Side-chain chemistry of a minibinder against a GNAT family acetyltransferase

A site that mixes aromatic rings with charges of both signs poses a chemical problem: a binder must cover nonpolar surface while compensating the charged groups that it shields from water. The target here, an acetyltransferase (GNAT) family protein from Roseobacteraceae, presented such a site. All structures were computed, and each outcome came from evaluating the modelled interface rather than from measurement.

The target sequence was: MSLSIRPISTEAALDLRHAVLWPDHPRDFSRVDQDDSATHFGAFQGDDLVCVVSLFNTPQGVQLRKFATLPQWQGQGIGSRMLRHVLYQFSDAPRIFLDARSEASGLYQRFGFRIYEDGVIKNGRPYCRMERLNQSVS

The starting 74-residue minibinder was: NGNSFYDSPEEDYIGYHRRQLREAVRRRSLAKLREALREIEADLRNPYLSEEARRTIRRIRRRVREEIEVAERR

Modelled complex:
Amino acid sequence: MSLSIRPISTEAALDLRHAVLWPDHPRDFSRVDQDDSATHFGAFQGDDLVCVVSLFNTPQGVQLRKFATLPQWQGQGIGSRMLRHVLYQFSDAPRIFLDARSEASGLYQRFGFRIYEDGVIKNGRPYCRMERLNQSVS
Amino acid sequence: NGNSFYDSPEEDYIGYHRRQLREAVRRRSLAKLREALREIEADLRNPYLSEEARRTIRRIRRRVREEIEVAERR
């Protein structure tokens, strides 16, 4: 079985968000008000959805949110493959930004993101705010 | 825990409670208002919420309580 990455519906994204991010809360807890205008990607191992991410157009740029991989599939490079796919699909975006757990910032830095705000605490955990700027001169 | 990539847990708390208030008001449902209040109180017991998130959720709680008072006067 090989991994494939493709667009998915809001409802498919919600299912995996719920399972990974908020398993002890109602499914709707993971909804974002702008989900229906966002782009959602899913990574599939065979027919099984194992990783999701969502991209939102905002006045401040494209925001990457809700990046989640099922626990049994973590640590296998699926997140990196998803991030590479996203950056290819959004190669024309002037700015992509996100909030990341501080321990995950190294992944994003390897893909050209830089920290622009550090020391943010959310729900008792340290986060940093990161951005990737498209600075094409050609 | 292996889900360290998620980005905005406090926005999820806030967004959820706003949606539940909107739905309870739309339906004119005292039962849904009381359920929304119970869910808010459970989440306000979370000791890890930032003060900013707490303030926002308390504002939503105030609005839910106001709607309950209106509904109970009937």
């Amino acid at each position: 079985m090989s991994l494939s990455i493709r667009p998915i519906s809001t409802e498919a994204a919600l299912d995996l968000r719920h399972a990974v991010l908020w398993p002890d809360h109602p499914r709707d807890f993971s909804r974002v008000d702008q989900d229906d205008s966002a782009t959602h990607f899913g990574a599939f191992q065979g027919d099984d959805l194992v990783c999701v991410v969502s991209l939102f157009n905002t006045p401040q740029g494209v925001q990457l949110r809700k990046f989640a991989t099922l626990p049994q599939w973590q640590g296998q490079g699926i997140g990196s493959r998803m991030l590479r796919h996203v950056l290819y699909q959004f190669s024309d975006a002037p700015r992509i930004f996100l909030d990341a757990r501080s321990e995950a910032s190294g992944l994003y830095q390897r893909f050209g993101f830089r920290i622009y705000e550090d020391g943010v605490i959310k729900n008792g955990r340290p986060y940093c705010r990161m951005e990737r700027l498209n600075q094409s001169v050609s | 825990n292996g889900n360290s990539f998620y980005d905005s847990p406090e926005e999820d708390y806030i967004g959820y409670h706003r949606r539940q208030l909107r739905e309870a008001v739309r339906r004119r449902s005292l039962a849904k208002l009381r359920e929304a209040l119970r869910e808010i109180e459970a989440d306000l017991r979370n000791p890890y919420l930032s003060e900013e998130a707490r303030r926002t959720i308390r504002r939503i709680r105030r609005r839910v309580r106001e709607e309950i008072e209106v509904a109970e006067r009937r």

In the starting model, a binder loop carrying Phe5, Tyr6 and Asp7 led into the first helix, which ran past the target's aromatic Trp22 and Phe29, basic Arg65 and Lys66, and acidic Asp28 and Asp33. A later binder loop met target Asn123 and Gly124. Each variant was made from, and compared with, the best design so far, called the working design. Changes always name binder residues, and their contact partners belong to the target.

Gly2Asn + Ser8Ala + Asp12Leu + Leu49Ile gave much lower predicted affinity, and the binder could not be placed reliably. Asp12, in the first helix, had formed salt bridges with target Arg65 and Lys66 and a hydrogen bond with Trp22, while Ser8 had bonded to Lys122. Nonpolar replacements cannot supply these interactions, a plausible explanation, although no change was isolated.

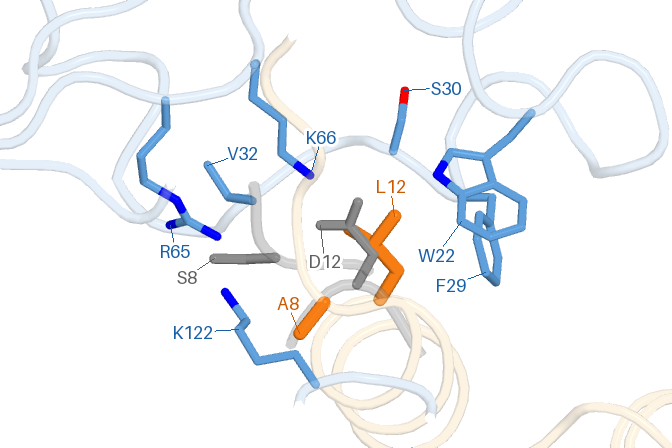
Asp12Leu and Ser8Ala near target Trp22, Arg65, Lys66 and Lys122, with old side chains gray, new ones orange and target residues blue. Here and below, any dashes link polar atoms that lie close in one sampled model; the text goes by what most predictions agree on, which may be fewer bonds.

Predicted affinity was far lower with Asp7Leu + Tyr16Arg, which left the binding mode uncertain. Loop residue Asp7 had paired with target Arg65, and Tyr16 on the helix had rested against Pro26, Asp28 and Phe29. Losing either the charge or the ring could have been responsible.

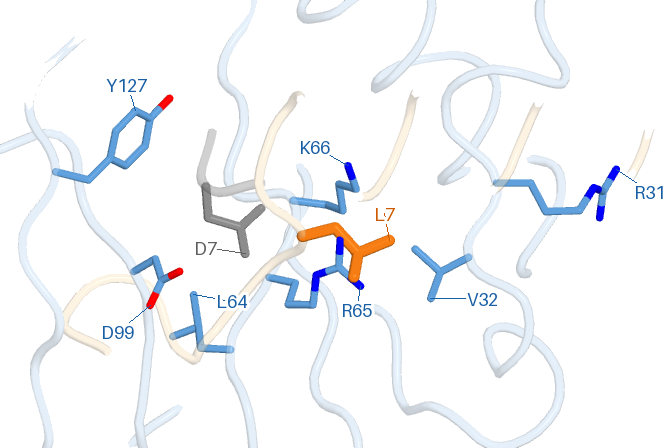
Asp7Leu, laid onto the earlier pose, near target Arg65 and Lys66.

Asp12Pro + Tyr13Phe + Asp43Ile + Leu49Ala lowered predicted affinity sharply, and no dependable complex emerged. Binder positions 43 and 49 had been marginal, and phenylalanine retains the ring that Tyr13 had laid against target Trp22 and Phe29. Suspicion therefore fell on Pro12, which removed the carboxylate and may have distorted the helix.

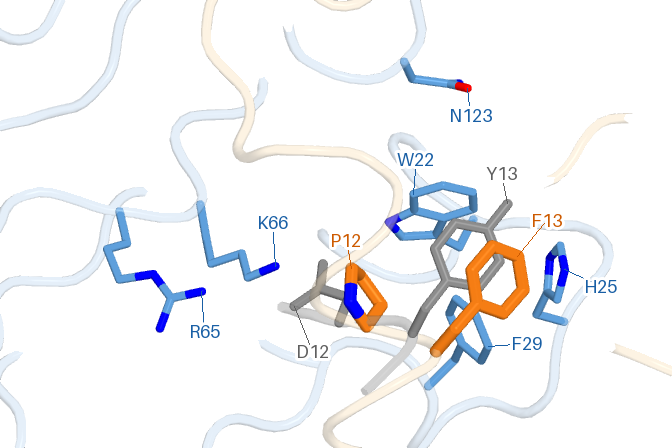
Asp12Pro and Tyr13Phe beside target Trp22, Phe29, Arg65 and Lys66.

With Gly2Arg + Tyr6Ala + Lys32Leu + Tyr48Gly, predicted affinity was about the same. Position 6 exchanged its contacts with target Leu21 and Tyr127 for backbone hydrogen bonds to Lys66, Phe67 and Tyr108, while Gly48 kept the backbone bond to Gly124. Both loop tyrosines thus seemed replaceable, but the starting design was retained.

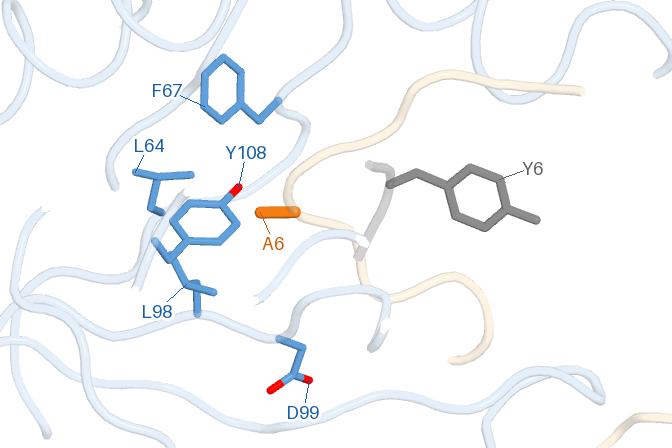
Tyr6Ala near target Phe67 and Tyr108, with the old binder laid onto the new pose.

Ser8Asp + Tyr48Lys had higher predicted affinity and became the working design. Just before the first helix, Asp8 turned a hydrogen bond with target Lys122 into a salt bridge, and binder Glu10 also paired with that lysine. Lys48 preserved the tyrosine's contacts with Asn123 and Gly124. The added pairing may have outweighed repulsion between Asp8 and target Asp99, although the two changes were not separated.

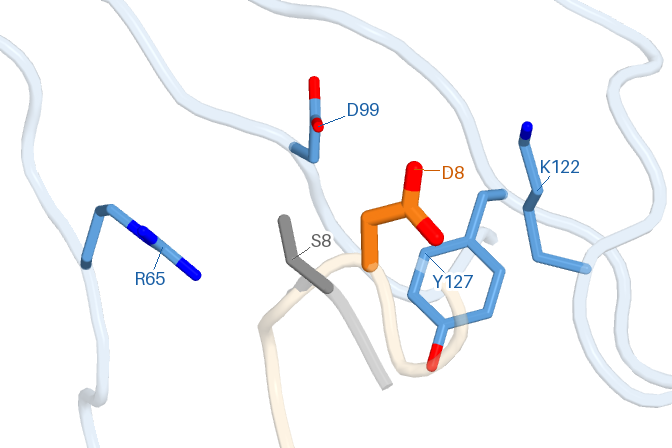
Ser8Asp near target Asp99 and Lys122.

For Arg19Lys, predicted affinity was lower. At this helix position, lysine kept the hydrogen bonds to the backbone of target Asp28 and Arg31 but lost the salt bridges with Asp28 and Asp33. Positive charge alone appeared insufficient, probably because arginine's broad guanidinium group reaches more partners than a single amine.

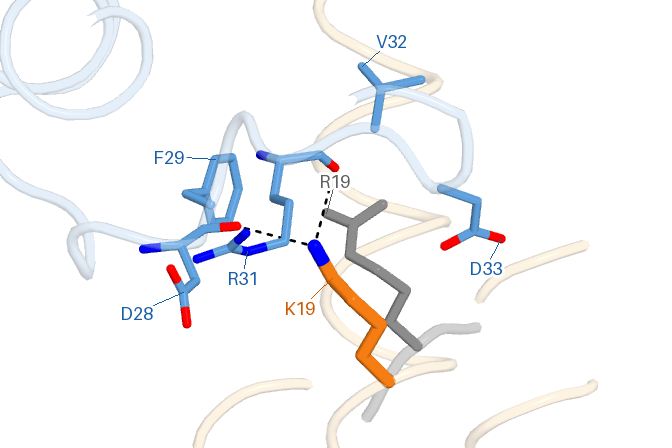
Arg19Lys beside target Asp28, Arg31 and Asp33.

Asp12Val made predicted affinity much lower. Valine still touched target Trp22 and Phe29, but the hydrogen bond to Trp22 and the salt bridges to Arg65 and Lys66 disappeared. This single change suggested that packing could not substitute for the carboxylate.

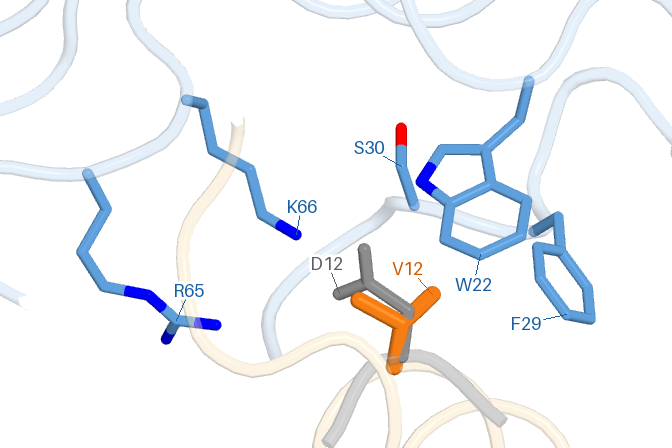
Asp12Val among target Trp22, Phe29, Arg65 and Lys66.

Tyr6Phe left predicted affinity essentially unchanged and was not adopted. In the working design, Tyr6 now lay against target Phe67 and Ala104, whereas phenylalanine only grazed the region around Asp99 and Arg101. That packing apparently contributed little.

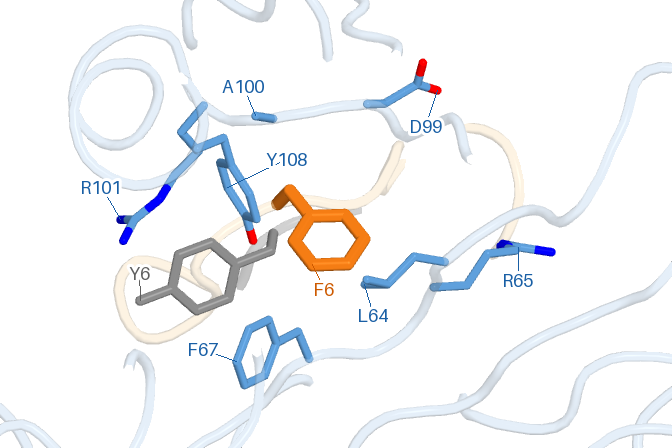
Tyr6Phe near target Phe67, Asp99 and Arg101.

Far lower predicted affinity followed Tyr6Trp + Asp8Tyr. The new rings found target Leu21 and Tyr127, respectively, but Lys122 lost its salt bridges to binder positions 8 and 10. Lost charge pairing was a likely cause, though the bulk of tryptophan may also have disturbed the loop.

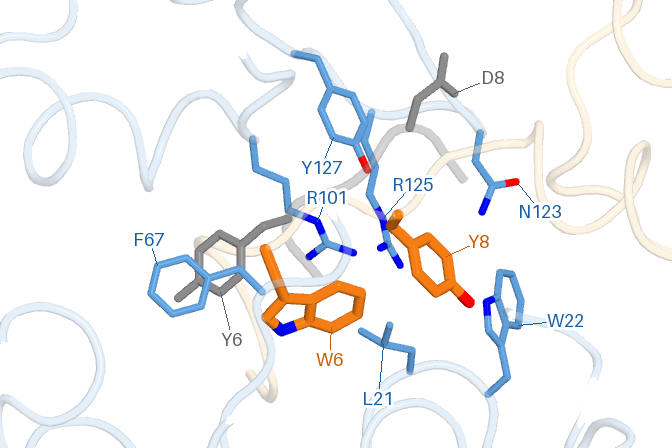
Tyr6Trp and Asp8Tyr near target Leu21, Phe67 and Tyr127.

Predicted affinity fell with Arg22Pro. The binder's arginine had formed a salt bridge with target Asp33, whereas proline made no lasting contact. Lacking an amide hydrogen, proline may also have weakened the first helix.

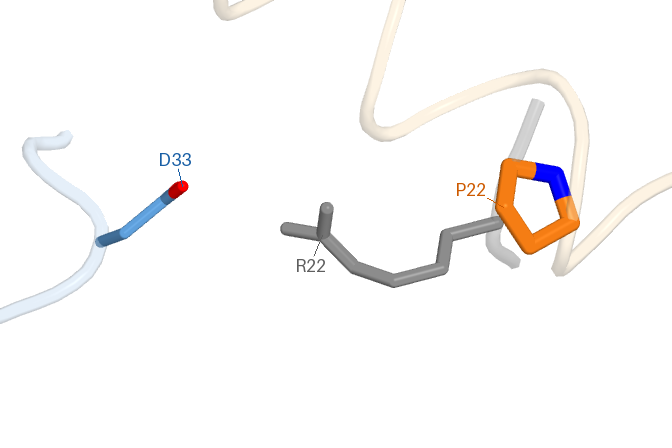
Arg22Pro opposite target Asp33.

Tyr16Arg alone gave much lower predicted affinity, with no trustworthy placement of the binder. A flat ring presumably suited the surface of target Pro26, Asp28 and Phe29 better than a flexible cation, despite the acid among them.

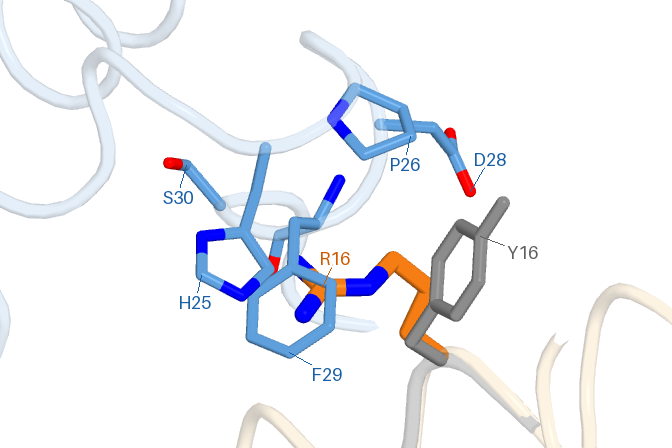
Tyr16Arg, laid onto the earlier pose, near target Pro26, Asp28 and Phe29.

With Tyr6Ser, predicted affinity held roughly level, and the working design stood. Ring packing against target Phe67 and Ala104 gave way to a backbone hydrogen bond with Phe67, again suggesting that a small residue could serve here through its main chain.

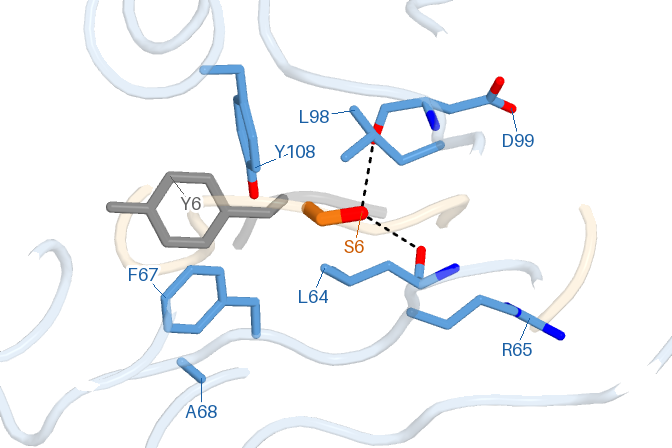
Tyr6Ser near target Leu64, Phe67 and Tyr108.

Phe5Val + Glu10Trp + Asp12Tyr + Tyr13Ser was far lower in predicted affinity and yielded no reliable complex. It removed the acids that had paired with target Lys122, Arg65 and Lys66, together with rings that had covered Leu21, Trp22 and Phe29. Given the result for Asp12Val, losing Asp12 might have sufficed.

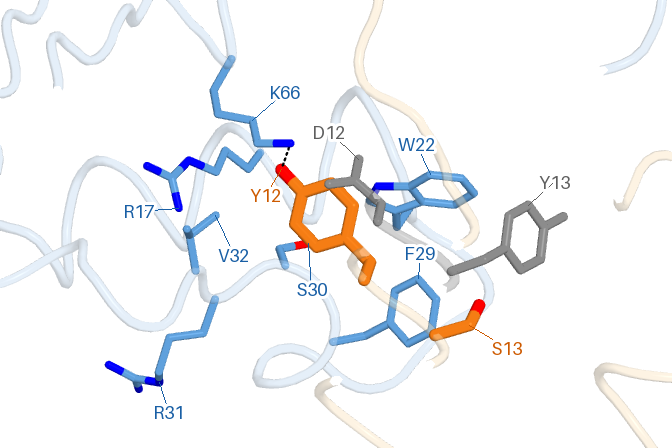
Asp12Tyr and Tyr13Ser near target Trp22, Phe29 and Lys66.

Predicted affinity was higher for Phe5Gly + Tyr6Pro + Glu23Arg + Lys32Leu, and all four changes were carried forward. Pro6 nestled against target Leu64, Phe67, Leu98 and Tyr108, with backbone hydrogen bonds to Lys66 and Phe67. Gly5 gave up the packing against Leu21, and binder positions 23 and 32 made no persistent contact before or after. A flexible glycine beside a rigid proline may have seated the loop better, but the gain could be assigned only to the set.

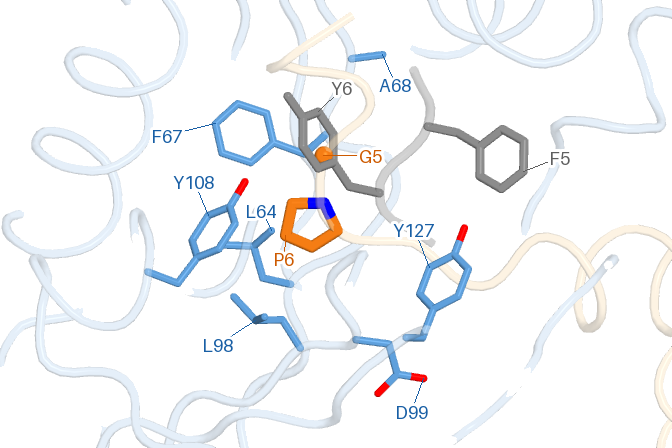
Tyr6Pro and Phe5Gly near target Leu64, Phe67, Leu98 and Tyr108.

Gly5Met + Tyr13Leu + Arg19Asn + Leu49Lys brought much lower predicted affinity and shifted the binder. Leu13 retained contact with target Phe29 but not Trp22, and the short, neutral Asn19 lost the salt bridges to Asp28 and Asp33. New packing of Met5 against Arg101 and Arg125 apparently could not compensate.

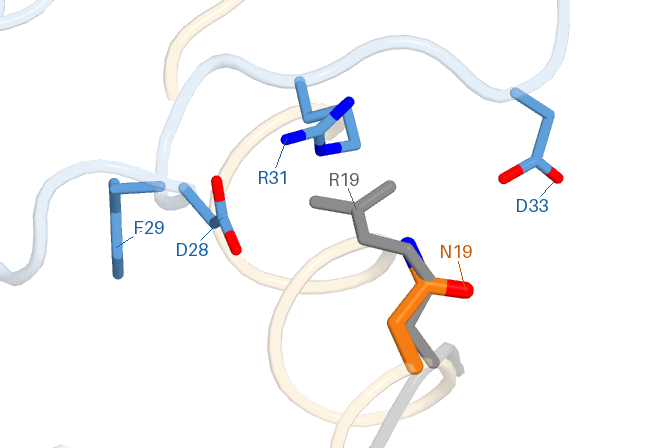
Arg19Asn beside target Asp28, Arg31 and Asp33.

Predicted affinity dropped steeply with Pro6Ile + Asp7Leu + Glu11Asp + Arg22Ile, and the binding mode was unresolved. The changes removed the proline and the charges that had linked Asp7 to target Arg65 and Lys66, and Arg22 to Asp33. Any of these losses could have contributed.

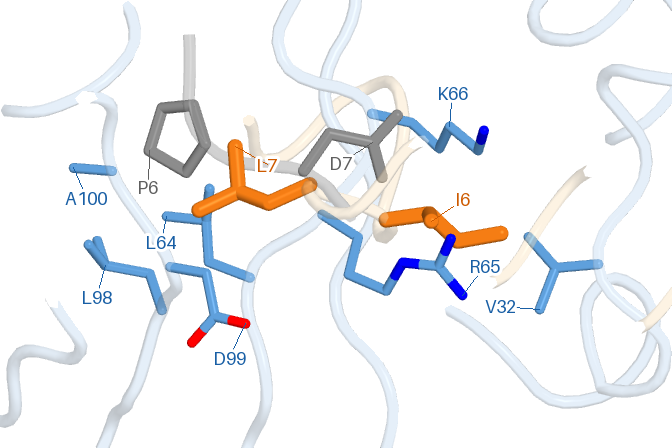
Pro6Ile and Asp7Leu, laid onto the earlier pose, near target Leu64, Arg65 and Lys66.

Gly2Pro produced higher predicted affinity and entered the working design. Where glycine had made no stable contact, proline lay against target Leu107 and Tyr108, probably covering nonpolar surface while restraining the terminal loop. The loop also rearranged: Pro6 traded its Leu64 contact and backbone bonds to Lys66 and Phe67 for packing against Trp22 and a backbone bond to Tyr127.

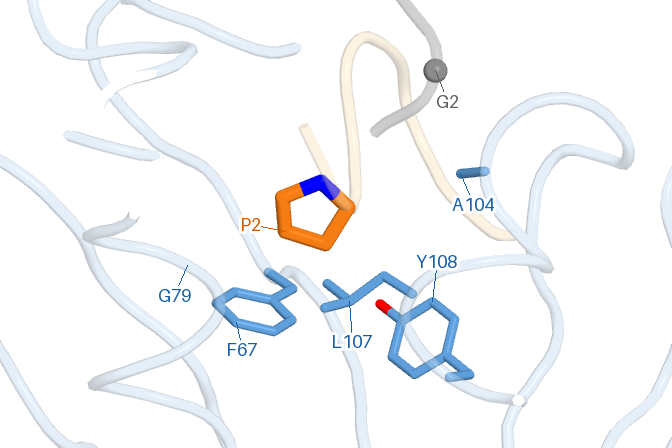
Gly2Pro near target Leu107 and Tyr108, with the old binder laid onto the new pose.

Asn3Gly + Glu10Asp made little difference to predicted affinity and was not kept. Gly3 bonded to the backbone of target Thr69 in place of Phe67, while the shorter Asp10 only brushed Lys122 and Asn123, against which glutamate had packed. Neither original side chain appeared essential.

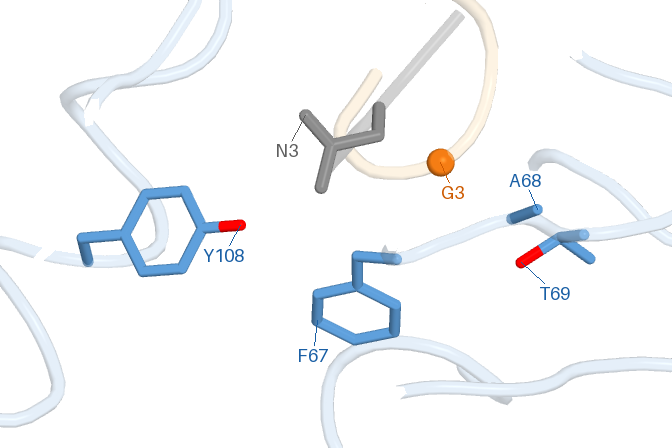
Asn3Gly near target Phe67 and Thr69.

For Asp7Trp + Tyr16Ile + Arg19Lys + Lys48Asn, predicted affinity was much lower, and no convincing arrangement was found. The variant lacked the acid facing target Arg65 and Lys66, the ring over Pro26 and Phe29, and the guanidinium spanning Asp28 and Asp33, so several losses probably combined.

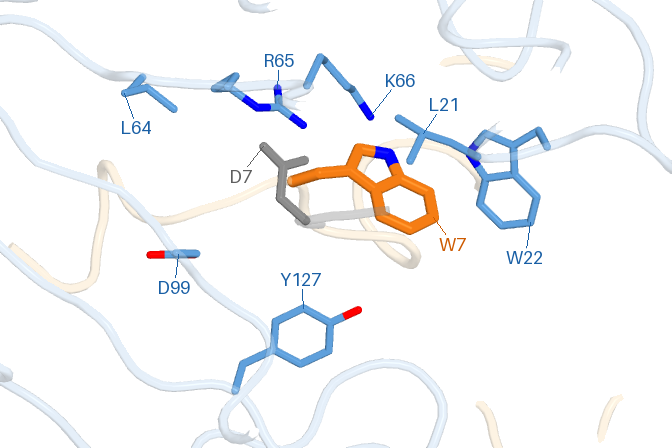
Asp7Trp, laid onto the earlier pose, near target Trp22, Arg65 and Lys66.

The best design overall carried Gly2Pro + Phe5Gly + Tyr6Pro + Ser8Asp + Glu23Arg + Lys32Leu + Tyr48Lys. Its interface was modelled with confidence, and its predicted affinity was much higher than that of the start.

Its sequence was: NPNSGPDDPEEDYIGYHRRQLRRAVRRRSLALLREALREIEADLRNPKLSEEARRTIRRIRRRVREEIEVAERR

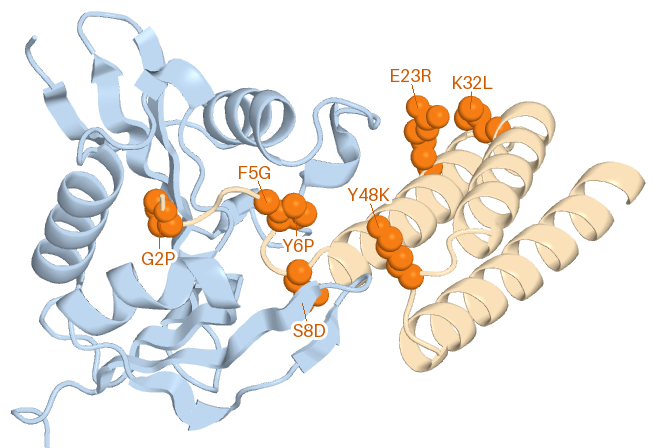
The final complex, with the target pale blue, the binder pale orange and side chains that differ from the start as orange spheres.

Taken together, the predictions favored a helix presenting aspartate at position 12 to target Trp22, Arg65 and Lys66, tyrosine at 16 to Pro26 and Phe29, and arginines at 19 and 22 to the acidic patch of Asp28 and Asp33. Single changes supported each of these. Support for acids at binder positions 7 and 8, facing target Arg65 and Lys122, and for an aromatic ring at 13 came only from combined changes.

In the binder's terminal loop, the predictions favored proline at 2 against target Leu107 and Tyr108 and, as part of a set, glycine at 5 with proline at 6. Positions 6 and 48 accepted varied side chains and often bonded through the backbone. The predictions argued against replacing paired acids with nonpolar or aromatic residues, exchanging Tyr16 for arginine, shortening Arg19 even to lysine, or putting proline in place of the helical Arg22.